Engineer: What is the target, and what are the two starting sequences? I have them as follows.
Target, an MBL fold metallo-hydrolase from a Planctomycetota bacterium, possibly one domain of it: MALAIETFILGDFQTNCFVLWDDADLTKTCWIVDCSYNPEPMLDFIEQRGFKPALCILTHCHCDHVAGLAKMRRRLGPVNILCHRAEKDFNEDPNLNLSVFIPPAVSAPPPDACLNGGEMLELGQFYFRIVPTPGHSPGGITLWCPEASVAIVGDTLFAGSMGRIDFPTSNRDDMHRTLHEVLLRLPDTTVIHPGHGAATTIGRERAMNSFLRPNAF
Starting binder, a 93-residue minibinder: DDDVDFDDVRDRMRRYLDSDDDDADVEEFVDFDDLVDVVVYLLRAQGFFDDDDDDDDQRAVARAFLEIIFHPPTPQGRIFIRAYIRRLARRLE

Analyst: Enzymes of this fold typically hold metal ions in a histidine-rich active site. The binder's site on the target centres on Val100, Phe101, Ile102 and Pro103, a greasy stretch with backbone open to hydrogen bonds. Around it lie Asp12 and Phe13, then Arg164, Phe167 and His196. Everything said here about structure and binding is computed, not measured.

Engineer: How does the starting binder sit there?

Analyst: In the model, Leu43 and Phe65, on helices 2 and 3, cover Phe101. Helix 4 lays Tyr84 and Leu88 over Ile102 and Pro103, while its Arg87 and Arg90 form salt bridges with the target's Asp12.

Engineer: Round one is threonine 74 to glutamate, in the loop before helix 4. What happens?

Analyst: Binding is predicted to stay about level, so the starting design remains the running best. Thr74 rests against the target's Phe211, and Glu74 does the same. The added negative charge finds no partner in the model, which may be why little changes.

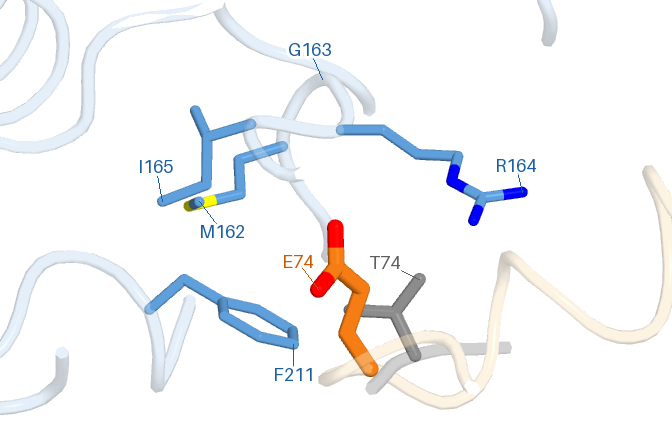
Threonine 74 to glutamate, with the old side chain gray, the new one orange and target residues including Arg164 and Phe211 blue. Each close-up shows one of several predicted models, with close polar atoms joined by dashes; only those that persist from model to model count as bonds in the text.

Engineer: Next, tyrosine 84 to histidine, on helix 4?

Analyst: This substitution is predicted to diminish binding, and the running best stands. Tyr84 lies against Ile102, and its side chain hydrogen-bonds to the backbone of Phe101. The histidine model is too uncertain to read contacts from. Histidine's smaller, more polar ring probably suits greasy Ile102 less well.

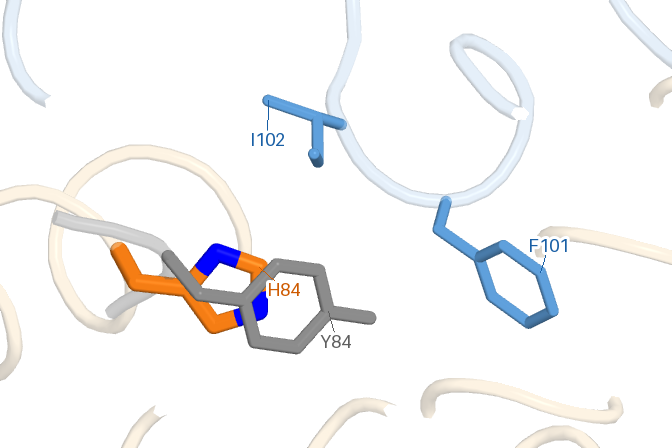
Tyrosine 84 to histidine, beside the target's Phe101 and Ile102.

Engineer: Then three at once: glutamine 46 to tyrosine on helix 2, isoleucine 69 to glutamine on helix 3, and proline 73 to tryptophan in the loop after it.

Analyst: Together they are predicted to diminish binding, so none is kept. Gln46 had a side-chain hydrogen bond to the backbone of Val100; Ile69 and Pro73 only grazed Arg164 and Phe211. The new model is unreliable in its placement, and nothing separates the three effects. Losing the Gln46 bond is one plausible cost.

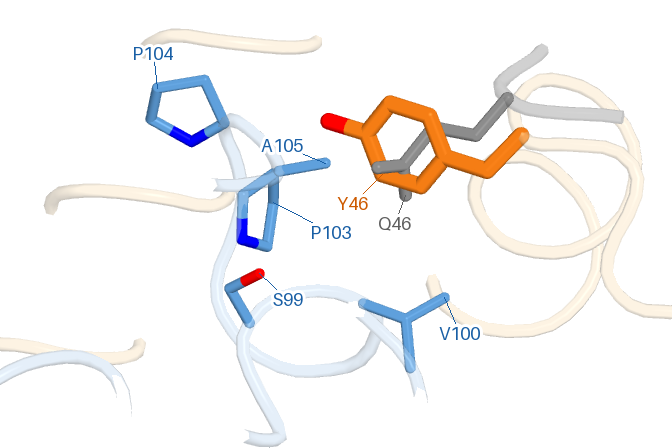
Glutamine 46 to tyrosine, from the triple substitution, near the target's Val100 and Pro103.

Engineer: What about phenylalanine 65 to tryptophan, on helix 3?

Analyst: It is predicted to boost binding and becomes the running best. Phe65 touched only Phe101; Trp65 touches Phe101, Ile102 and Phe167. The likely reason is size: a larger aromatic side chain covers more of this greasy surface.

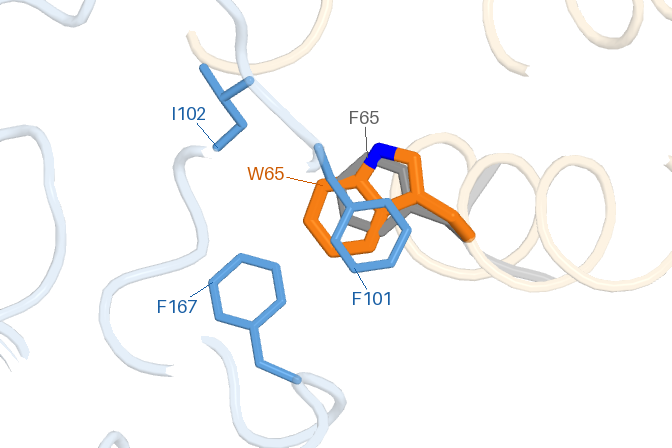
Phenylalanine 65 to tryptophan, with the target's Phe101, Ile102 and Phe167.

Engineer: Arginine 91 to proline, near the end of helix 4?

Analyst: No clear change in binding is predicted, and the Trp65 design stays the running best. Either residue sits against Pro103. Elsewhere, Arg86 picks up a salt bridge with Asp12 while Phe80 loses Ile102. Arg91 had no charged partner, so its charge may matter little.

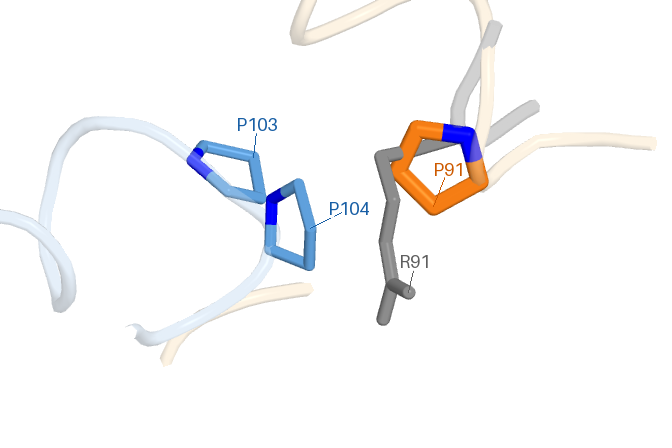
Arginine 91 to proline, beside the target's Pro103 and Pro104.

Engineer: One turn back along that helix, leucine 88 to tryptophan?

Analyst: Here binding is predicted to diminish, and leucine stays. Leu88 lies on Pro103. With tryptophan the model no longer settles on a dependable arrangement, perhaps because the spot has too little room for the larger side chain.

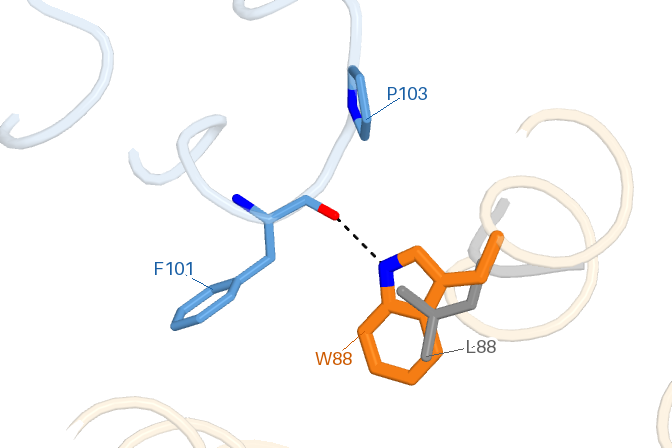
Leucine 88 to tryptophan, with the target's Phe101 and Pro103.

Engineer: Glutamine 76 to arginine, at the start of helix 4?

Analyst: Binding is predicted to hold roughly steady, so the running best is unchanged. Gln76 leaned on Phe158; Arg76 turns to His196 instead, touching it and hydrogen-bonding to it. One contact seems to be traded for another.

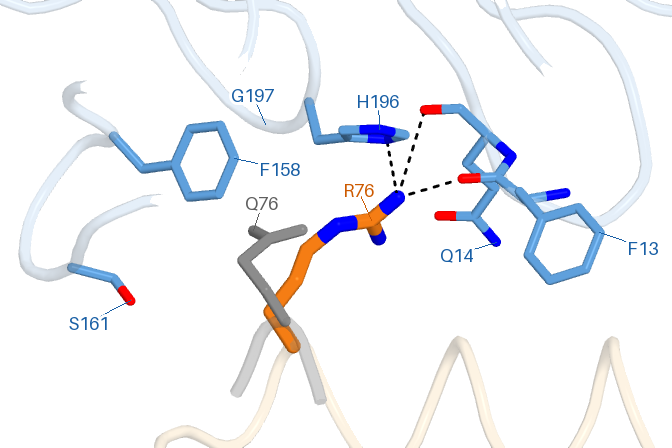
Glutamine 76 to arginine, near the target's Phe158 and His196.

Engineer: Leucine 42 to asparagine, on helix 2?

Analyst: Predicted binding gets a boost, and Asn42 joins the running best. Leu42 merely brushed Pro103. Asn42 rests on it more firmly, and its side chain hydrogen-bonds to the backbone of Val100. That polar contact probably helps, even though Tyr84 loses its hydrogen bond to Phe101 in this model.

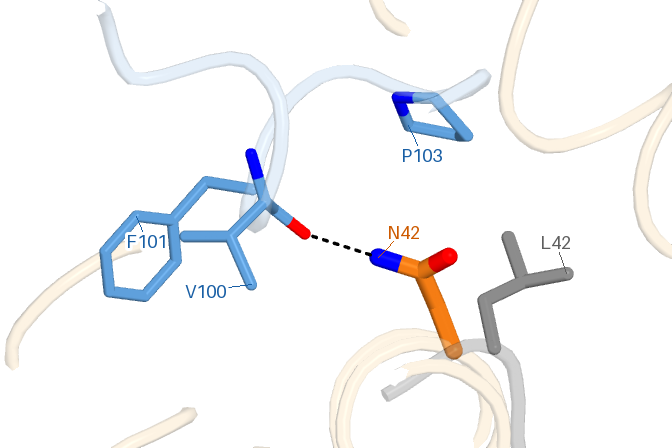
Leucine 42 to asparagine, with the target's Val100, Phe101 and Pro103.

Engineer: Arginine 87 to lysine, mid helix 4?

Analyst: It is predicted to make little difference, and arginine remains. Lys87 keeps the salt bridge with Asp12 and the contacts with Phe13, Tyr37 and Pro103, but not arginine's hydrogen bond to the backbone of Pro103. Keeping the positive charge may preserve most of what this position offers.

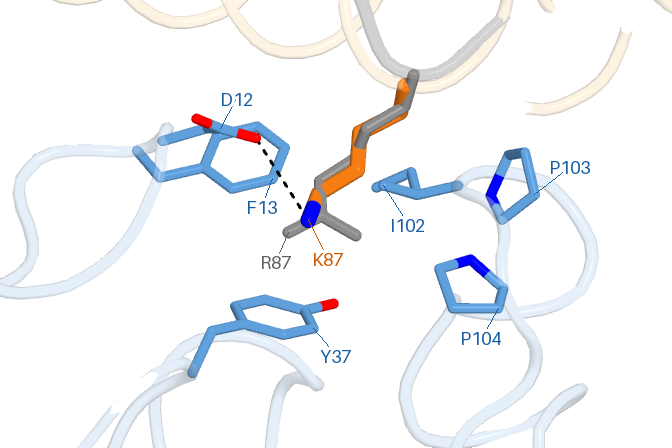
Arginine 87 to lysine, with the target's Asp12, Phe13 and Pro103.

Engineer: Back to position 74, now threonine to isoleucine?

Analyst: Again, binding is predicted to stay much the same, and the running best holds. Thr74 only skims Ser161 and Phe211, while Ile74 lies against Met162, Ile165 and Phe211. Phe80 loses Ile102, and Gln76 swaps Phe158 for Arg164, so the greasy gain may be offset.

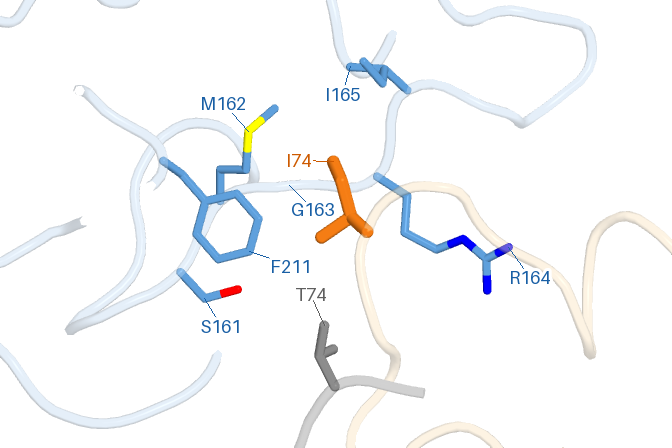
Threonine 74 to isoleucine, near the target's Met162, Ile165 and Phe211.

Engineer: Then a pair: isoleucine 69 to methionine at the end of helix 3, and proline 72 to aspartate in the loop beyond.

Analyst: The pair is predicted to boost binding and becomes the running best. Both new side chains make only slight contact with Arg164, which Pro72 did not steadily reach. Elsewhere, Phe80 moves from Ile102 and Phe167 to His196, and Arg87 gains a hydrogen bond to Tyr37. Aspartate's charge is opposite to Arg164's, which may help, but the two effects cannot be separated.

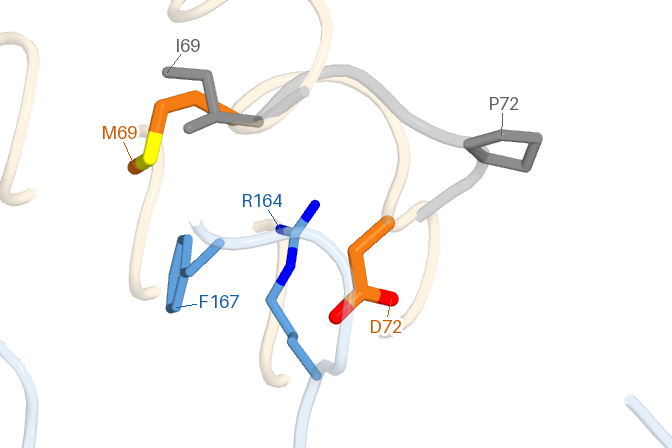
Isoleucine 69 to methionine and proline 72 to aspartate, near the target's Arg164 and Phe167.

Engineer: Two tyrosines on helix 4: glutamine 76 to tyrosine and alanine 83 to tyrosine?

Analyst: Binding is predicted to diminish sharply, so neither is kept. Tyr76 moves from His196 to Phe158. Tyr83 keeps Ala83's contacts with Asp12 and Phe13 and adds Gln14, but Ile79 loses Gln14 and Arg87 loses its bond to Tyr37. Crowding from the added bulk is possible, though these contacts don't account for so large a drop, or say which tyrosine is responsible.

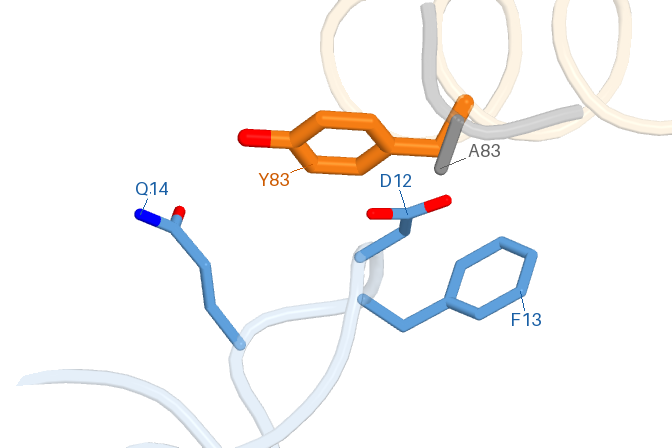
Alanine 83 to tyrosine, from the double substitution, with the target's Asp12, Phe13 and Gln14.

Engineer: Glutamine 46 again, this time to asparagine?

Analyst: The swap is predicted to boost binding, and Asn46 enters the running best. Both residues touch Val100 and hydrogen-bond to its backbone through the side chain. Asparagine is shorter with the same polar group, but the contacts do not explain the gain.

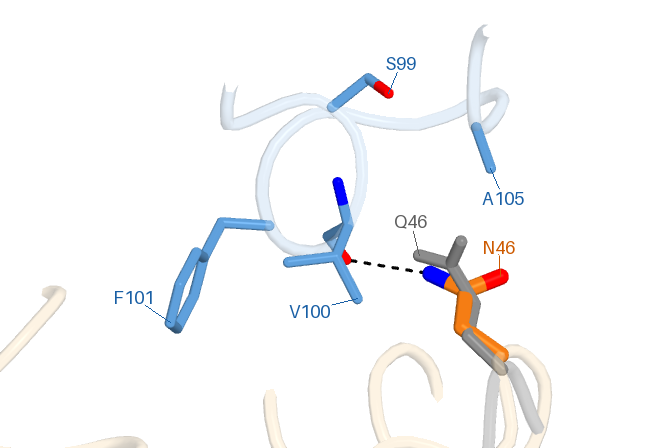
Glutamine 46 to asparagine, beside the target's Val100 and Phe101.

Engineer: Leucine 43 to valine, also on helix 2?

Analyst: That is predicted to diminish binding, and leucine stays. Val43 still meets Val100 and Phe101, but being smaller it probably covers them less well. Nearby contacts shift both ways: Tyr84 regains its hydrogen bond to the backbone of Phe101, while Phe48 leaves Phe101 for Pro94.

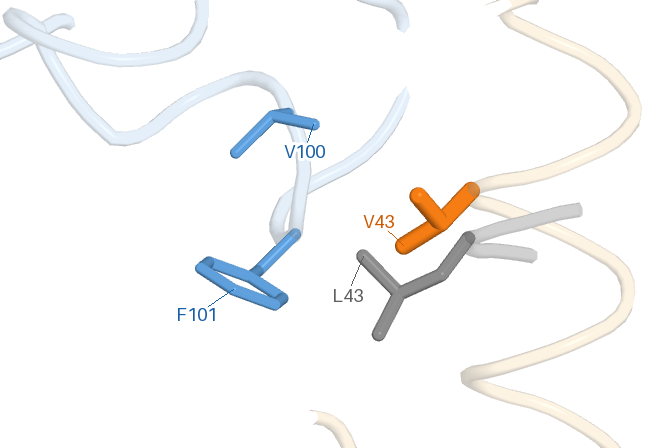
Leucine 43 to valine, with the target's Val100 and Phe101.

Engineer: And three together: phenylalanine 70 to leucine on helix 3, threonine 74 to glycine in the loop, and arginine 87 to alanine on helix 4?

Analyst: As a set they are predicted to boost binding, and they become the running best. Ala87 keeps only Pro103, giving up the Asp12 salt bridge. Position 70 has no steady contact before or after, and Gly74 just grazes Ser161. Elsewhere, Asp72 forms a salt bridge with Arg164, His71 hydrogen-bonds to Arg164 through its own backbone, and Met69 reaches Phe167. Those gains may outweigh the loss, but no single substitution can be credited.

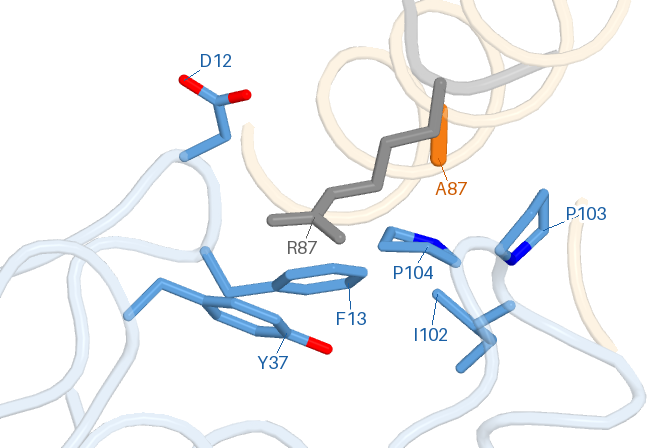
Arginine 87 to alanine, from the triple substitution, with the target's Asp12, Phe13 and Pro103.

Engineer: Which design is best overall?

Analyst: The one from that triple substitution, predicted to bind far better than the start.
Best design: DDDVDFDDVRDRMRRYLDSDDDDADVEEFVDFDDLVDVVVYNLRANGFFDDDDDDDDQRAVARAWLEIMLHDPGPQGRIFIRAYIRALARRLE

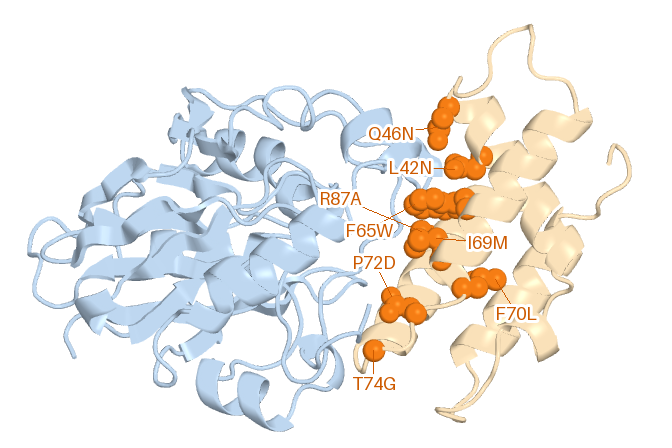
The whole complex, target pale blue and binder pale orange, with side chains that differ from the start as orange spheres.

Engineer: So what does this target want from a binder?

Analyst: The predictions favor a snug greasy core with polar contacts at its edges. Over Val100, Phe101 and Phe167, they favor tryptophan at 65 and leucine, not valine, at 43. Facing Ile102 and Pro103, tyrosine at 84 and leucine at 88 look better than histidine and tryptophan. Asparagine suits 42 and 46, where its side chain reaches the backbone of Val100.

Engineer: And the charges?

Analyst: Asp12 calls for a positive partner, and Arg86 and Arg90 fill that role in the best design, so 87 need not be charged there. Aspartate at 72 pairs with Arg164, though it arrived alongside Met69, so its own share is unproven.

Engineer: What should be avoided, and where is there freedom?

Analyst: Avoid putting tyrosine at 76 and 83 together; which one does the harm is unknown. Position 74 looks tolerant, with threonine, glutamate and isoleucine predicted about equal, and glycine present in the best design. Position 91 accepts arginine or proline, and 76 accepts glutamine or arginine.